The target is a DUF11 domain-containing protein from Kitasatospora.

Target sequence: MTRAPHPRRQPALWAVAAACAVGATPALAATPSNSHYSVVSVTAPPTSPGGTTTVNVLVVNNGPDTSASPHSVRITLPGGATTPGATFPSTCTTSAQGTVVTCTFPPGLRALRTATVLLPVRIATTAAPHSQLTGGWVHLSSADDAISPLRDVEFDIVTP

Starting minibinder sequence: MEEKYKKIIKELAEKAKDVEDLALMVRTLEKDFEEWVANGGDKRYEKKFMRLLKLIIDIVKAMQ

The predicted pose of the binder on its target:
Amino acid sequence: MTRAPHPRRQPALWAVAAACAVGATPALAATPSNSHYSVVSVTAPPTSPGGTTTVNVLVVNNGPDTSASPHSVRITLPGGATTPGATFPSTCTTSAQGTVVTCTFPPGLRALRTATVLLPVRIATTAAPHSQLTGGWVHLSSADDAISPLRDVEFDIVTP
Amino acid sequence: MEEKYKKIIKELAEKAKDVEDLALMVRTLEKDFEEWVANGGDKRYEKKFMRLLKLIIDIVKAMQ
């Protein structure tokens, strides 16, 4: 006997009532670890106006604990640089103008292990050569209580 | 002067050589130092170098 009412519409009687308790599930936010994420580096090979490069953001869990909460990396590109997407990890979100990218790392990164964001970037043809694009910014955030002195880092992209 | 920091970086590299990710961080530190020197001690490069230096020193201390 085939039950055609595979619950295509959600069984609101049970799940929705449980959803009211969803606001009381602070598991990741309430399960702190003594883990500290810091930006190790933000690098991009120098790239001429009109060219492309890859911004590499390297972060580390300083430890001593394995991270218990997700960590977010928000990257603001310097003026004159945009990303078409195609990020690593592929789960990063990109602003409509391609100037801000947010990547979330899952919990579980062990102490002294690193994680990387690879962000394809196009340099405006109108960018000044023999210069650098300024205003790049990386911001780390997490529900973990630890505050790292390197959670906000500026960067530039060199235009030869 | 810059001889002091070259010595510190060398010592950190020795302590980091058996920890792959830490060794990567020390190589990054050396590049940041070279940029600072190449740019005449500019404060933006100094800040970048000193922040990473402090991070690596704190990590090495925690490993003891």

All structures and binding effects described here were predicted by computation, and none was measured.

## Design 1: positions 44 and 51

With the mutations R44N and R51A, affinity for the target was predicted to decrease. Both arginines sat on helix 3 of the binder, where R44 formed salt bridges with the target's E154 and D156, and R51 lay against the target's L150. Asparagine is short and uncharged, and alanine has little reach, so neither seemed able to take over these roles. The variant could not be placed on the target with confidence, and the loss could not be assigned to either mutation alone. The starting design remained the incumbent, the best design so far.

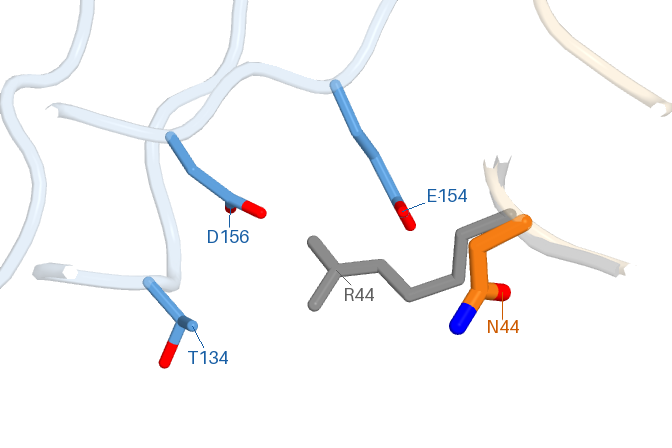
R44N near target residues T134, E154 and D156, with the variant laid onto the earlier design's pose, the old side chain gray, the new one orange and the target's residues blue. Only one of the repeated predictions is pictured each time, with dashes for its possible hydrogen bonds; only those that persist from model to model count as bonds in the text.

## Design 2: positions 44 and 63

The binder carrying R44K and M63E was predicted to roughly match the incumbent in binding the target. Lysine preserved the positive charge at position 44 and still paired with the target's D156, though no longer with E154. At the far end of helix 3, E63 rested on the target's L112 as methionine had, presumably through the nonpolar stem of its side chain. Both positions appeared to allow some latitude, but neither mutation was kept.

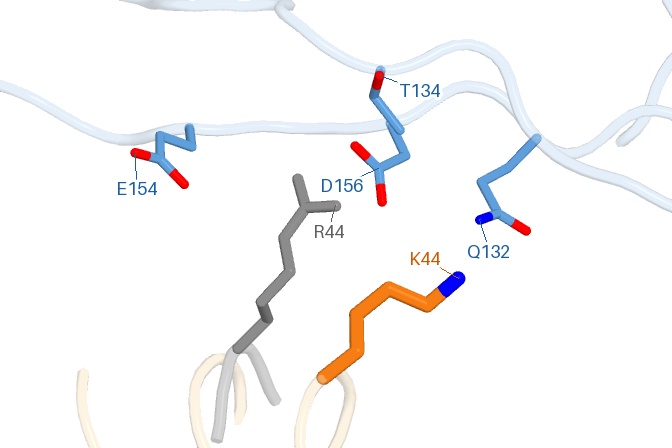
R44K beside target residues Q132, T134, E154 and D156.

## Design 3: position 25

The M25L variant was predicted to associate with the target less readily than the incumbent. From helix 2, M25 had packed against V40 and V60 on the target's strands, whereas the leucine variant had no reliable bound arrangement. Leucine is also hydrophobic, but it is branched and shorter than methionine. This single mutation therefore suggested that the site depended on shape and flexibility as well as nonpolar character.

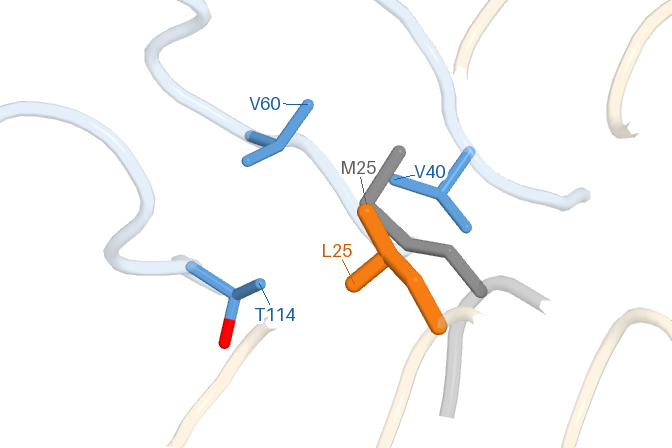
M25L with target residues V40, V60 and T114.

## Design 4: positions 24 and 33

Given L24Y and F33L, both in helix 2, affinity was expected to stay about the same. Y24 lay against the target's L58 just as leucine had, so there was apparently room for an aromatic ring. Position 33 made no lasting contact with the target before or after. Elsewhere, the binder's V19 came to rest on the target's L112, and its R51 gained a hydrogen bond to the backbone of the target's V39. These additions brought no clear benefit, and the incumbent stayed.

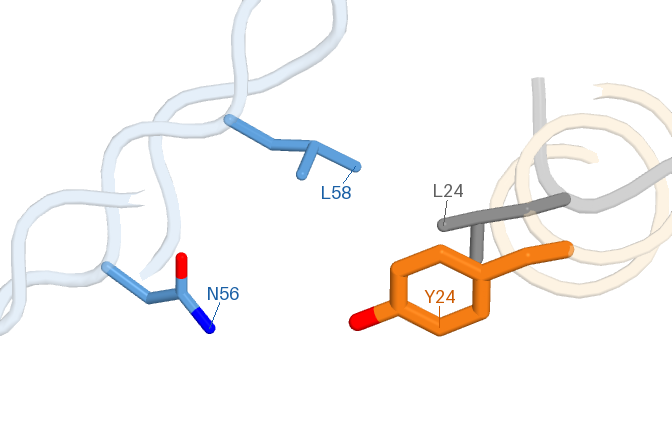
L24Y next to target residues N56 and L58.

## Design 5: position 62

Carrying A62K, the binder was predicted to outperform the incumbent in binding the target. Position 62 lay near the end of helix 3, and neither alanine nor lysine had a persistent contact with the target, so the contacts did not explain the gain. A positive charge near a helix's C-terminus can stabilize it, but that was only a possibility here. A62K was carried forward in the new incumbent.

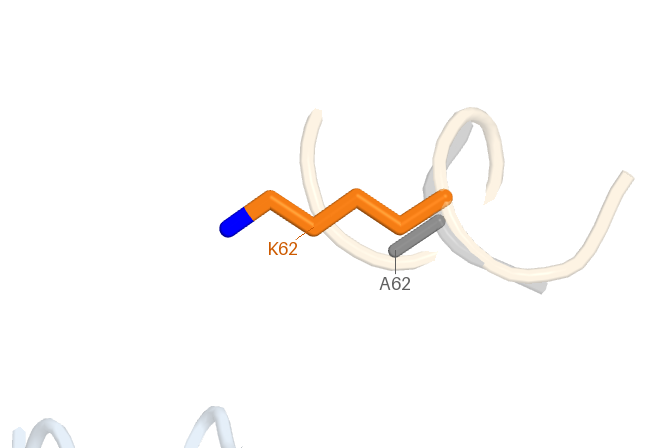
A62K, with no target residue close enough to be drawn.

## Design 6: positions 19 and 51

The variant with V19I and R51N was computed to associate less readily than the incumbent. In that incumbent, V19, in the loop before helix 2, packed against the target's L112, and R51 lay on the target's V153. Isoleucine added only a methylene group, while asparagine removed both the charge and the long stem of arginine. That made R51N the more drastic chemical change, but the mutations were not separated, and the model gave no trustworthy complex to inspect.

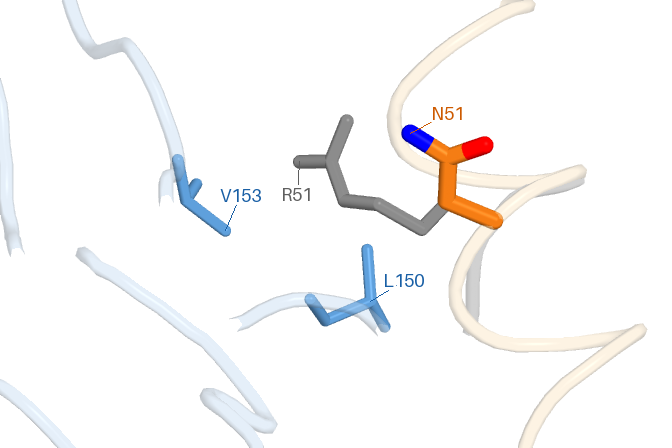
R51N near target residues L150 and V153.

## Design 7: position 51

With R51H alone, affinity was predicted to fall. Where arginine had rested on the target's V153, histidine packed against L150 and made a hydrogen bond to the backbone of V39. The binder's D21 also picked up a contact with the target's L112. These new interactions evidently did not make up for the arginine, whose reach or positive charge may have mattered more. A new hydrogen bond need not mean a better design.

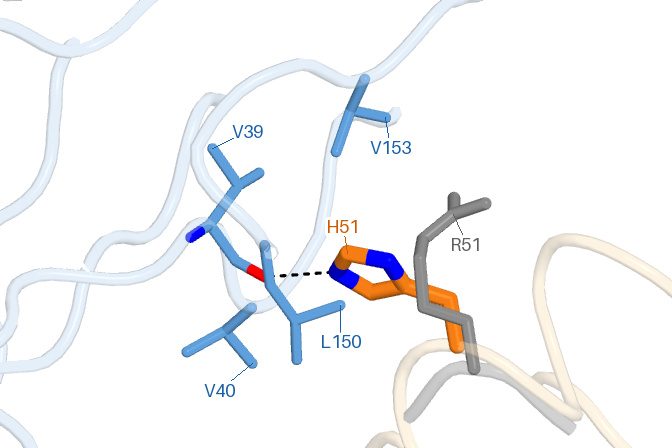
R51H among target residues V39, V40, L150 and V153.

## Design 8: positions 19 and 44

The binder bearing V19T and R44Q was predicted to fall far short of the incumbent in binding. Threonine has roughly the shape of valine, but it put a hydroxyl where V19 had met the nonpolar L112 of the target. Glutamine lacked the charge that had paired R44 with the target's D156. No dependable pose emerged. The contrast with the tolerated lysine of design 2 was consistent with a preference for positive charge at 44, although V19T could also have been responsible.

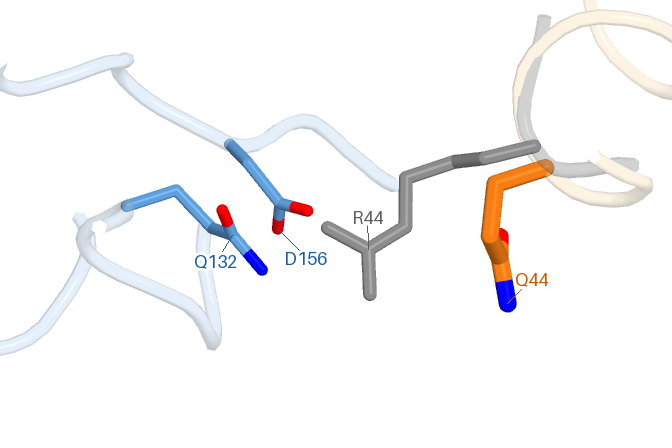
R44Q with target residues Q132 and D156.

## Design 9: positions 20 and 51

The E20N and R51N variant was expected to associate much less readily than the incumbent, and its position on the target was uncertain. E20, at the start of helix 2, had made no stable contact with the target, while R51 had packed on the target's V153. R51N was thus common to this loss and that of design 6. The larger drop here suggested that the accompanying mutation also mattered, for reasons the contacts did not reveal.

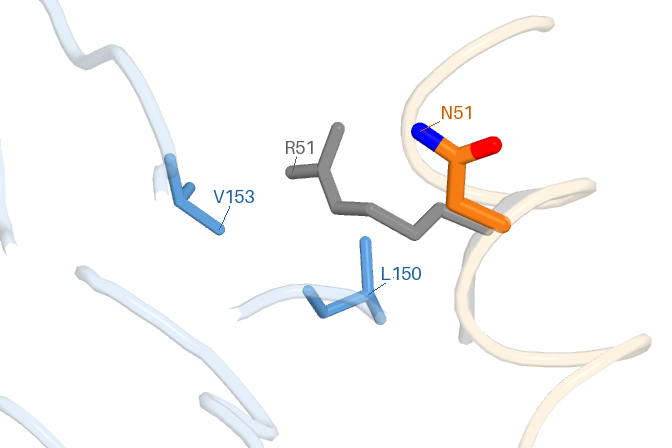
R51N alongside target residues L150 and V153.

## Design 10: positions 25 and 52

With M25E and L52I, predicted affinity dropped sharply. M25 on helix 2 and L52 on helix 3 had converged on the target's V40, with M25 also covering V60. Glutamate brought a charge to this nonpolar patch, where shedding water would be costly. Isoleucine stayed hydrophobic but moved the branch closer to the backbone. Either change could have spoiled the fit, and no convincing complex was obtained.

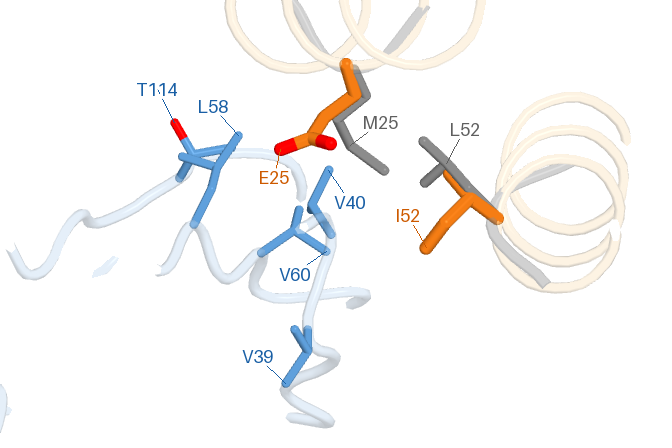
M25E and L52I near target residues V39, V40, L58, V60 and T114, with the variant laid onto the earlier design's pose.

## Design 11: positions 45 and 52

The binder carrying Y45F and L52F, both in helix 3, was predicted to bind far more weakly than the incumbent. Y45 had only grazed the target's V158, and its mutation removed just a hydroxyl. L52 had sat against the target's V40, where a rigid phenyl ring may have been too bulky. Crowding at 52 was a plausible reading, but it remained untested without a reliable pose or a single mutant.

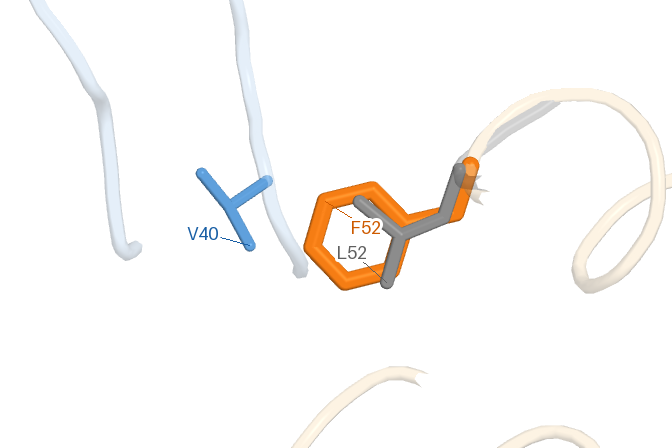
L52F by target residue V40, with the variant laid onto the earlier design's pose.

## Design 12: positions 25 and 44

The variant combining M25Q and R44Y was modelled as associating far less readily than the incumbent, with no well-defined binding mode. Glutamine is similar to methionine in length, but it offered a polar amide to the target's V40 and V60. Tyrosine could not reproduce the salt bridge from R44 to the target's D156. A nonpolar contact and a charged one were disturbed together, so their separate costs were unknown.

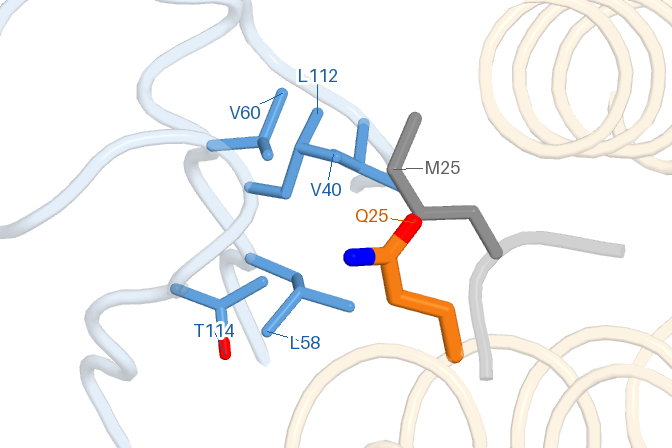
M25Q amid target residues V40, L58, V60, L112 and T114.

## Design 13: positions 21 and 52

Given D21N and L52N, affinity was expected to decrease greatly. D21, early in helix 2, had packed against the target's R113 and T114 and hydrogen-bonded to both the backbone and side chain of T114. Asparagine kept its size but gave up the negative charge beside R113 and turned an acceptor into a donor. At 52, asparagine replaced a nonpolar partner of the target's V40 with a polar one. Both changes looked unfavorable, and the variant could not be positioned reliably.

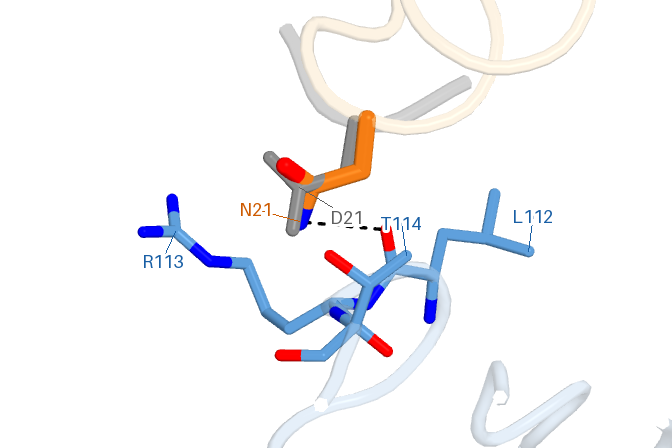
D21N with target residues L112, R113 and T114.

## Design 14: positions 30 and 32

With E30D and D32H in helix 2, the binder was predicted to outperform the incumbent by a wide margin. Position 30 had no sustained contact with the target in either form. D32 had none either, but H32 brushed the target's S41 and T43. Meanwhile the binder's M25 gained a contact with the target's T114, and its R51 lost the one with V153.

Such modest changes did not readily explain so large a gain. Histidine may have suited the small polar residues of that strand, or removing a negative charge may have helped, but neither mutation was tested alone. Both joined A62K in the new incumbent.

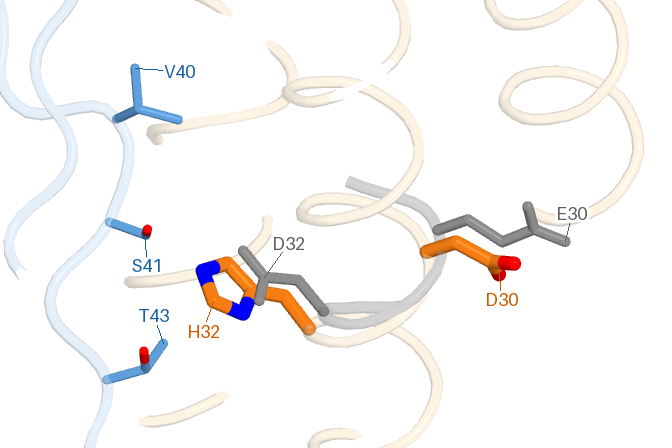
D32H and E30D, with target residues V40, S41 and T43.

## Design 15: positions 24 and 28

The L24Y and T28I variant was predicted to associate more readily than the incumbent. On helix 2, tyrosine again took over leucine's contact with the target's L58. A turn further along, T28 had lightly touched the target's S41 and L58, and I28 made similarly light contacts that extended to V40. The binder's R51 also regained the target's V153.

Isoleucine keeps threonine's branching without its hydroxyl, which plausibly suited the nonpolar V40 and L58. L24Y had brought no clear gain in design 4, but its partner and background differed there, so T28I could not take sole credit. Both mutations were carried forward.

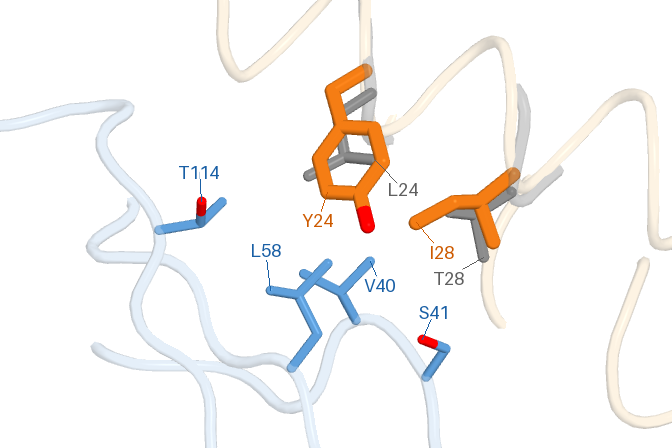
L24Y and T28I facing target residues V40, S41, L58 and T114.

## Design 16: position 51

With R51F, affinity for the target was predicted to decrease steeply. Arginine had spanned the target's L150 and V153, while phenylalanine kept only L150. The salt bridge between the binder's K47, a helical turn away, and the target's E154 also disappeared. Although R51 lay on nonpolar residues, a more hydrophobic side chain did not help. Together with the histidine, asparagine and alanine variants, this suggested a need for length, flexibility and perhaps positive charge.

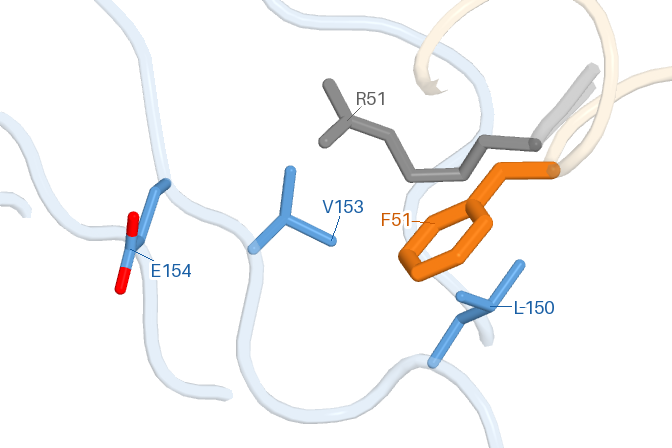
R51F near target residues L150, V153 and E154.

## Design 17: positions 19 and 25

The binder carrying V19Y and M25W was predicted to underperform the incumbent severely in binding the target. V19 had rested on the target's L112, and M25 had fitted among V40, V60 and T114. Large aromatic rings may have overfilled either site, though there was no credible pose in which to check. Neither mutation was kept.

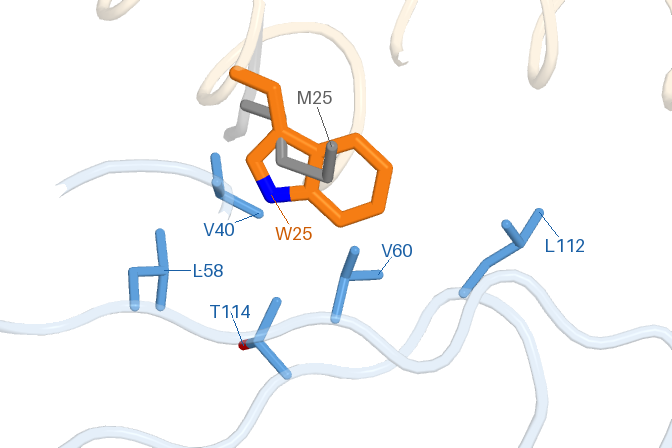
M25W among target residues V40, L58, V60, L112 and T114.

## What the target favored

The best design overall was design 15, which carried L24Y, T28I, E30D, D32H and A62K. It was predicted to bind far better than the starting design, and its interface was modelled with confidence.

Final sequence: MEEKYKKIIKELAEKAKDVEDLAYMVRILDKHFEEWVANGGDKRYEKKFMRLLKLIIDIVKKMQ

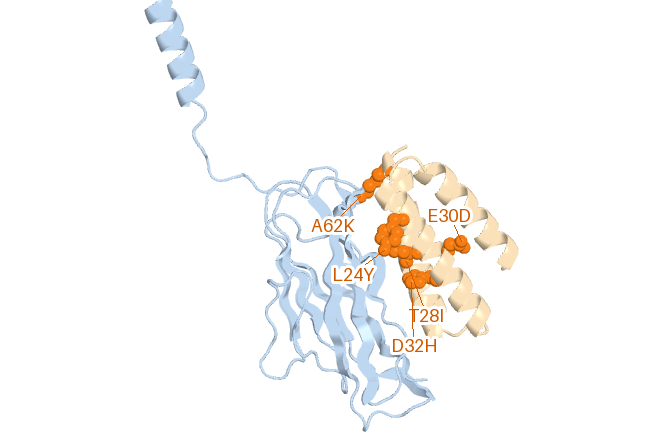
The whole final complex, with the target pale blue, the binder pale orange and the side chains that differ from the start as orange spheres.

The predictions favored closely fitted nonpolar side chains from helices 2 and 3 over the target's strands. The binder's M25 covered V40, V60 and T114, its L52 met V40, and its L55 lay across S38, V40 and L150. Toward one edge, the binder's V19, I59 and M63 gathered around the target's L112. Methionine was preferred at 25 even over leucine. Leucine at 52 and valine at 19 looked safest to keep, although they were only ever mutated in pairs.

Around this center, the predictions favored retaining the charged residues. The binder's D21 hydrogen-bonded to T114 and formed a salt bridge with R113, its K47 paired with E154, and its R51 stretched over L150 and V153. Position 44 seemed to prefer arginine or lysine near the acidic E154 and D156, although in the final model R44 packed on the target's Q132 instead.

The predicted gains came from around the margins: tyrosine at 24 with isoleucine at 28 near the target's L58, histidine at 32 near S41 and T43 together with aspartate at 30, and lysine at 62 away from the target. The changes to avoid, on these predictions, were polar, bulky or differently branched residues at 25 and 52, neutral residues at 44, and short or ring-shaped replacements for R51.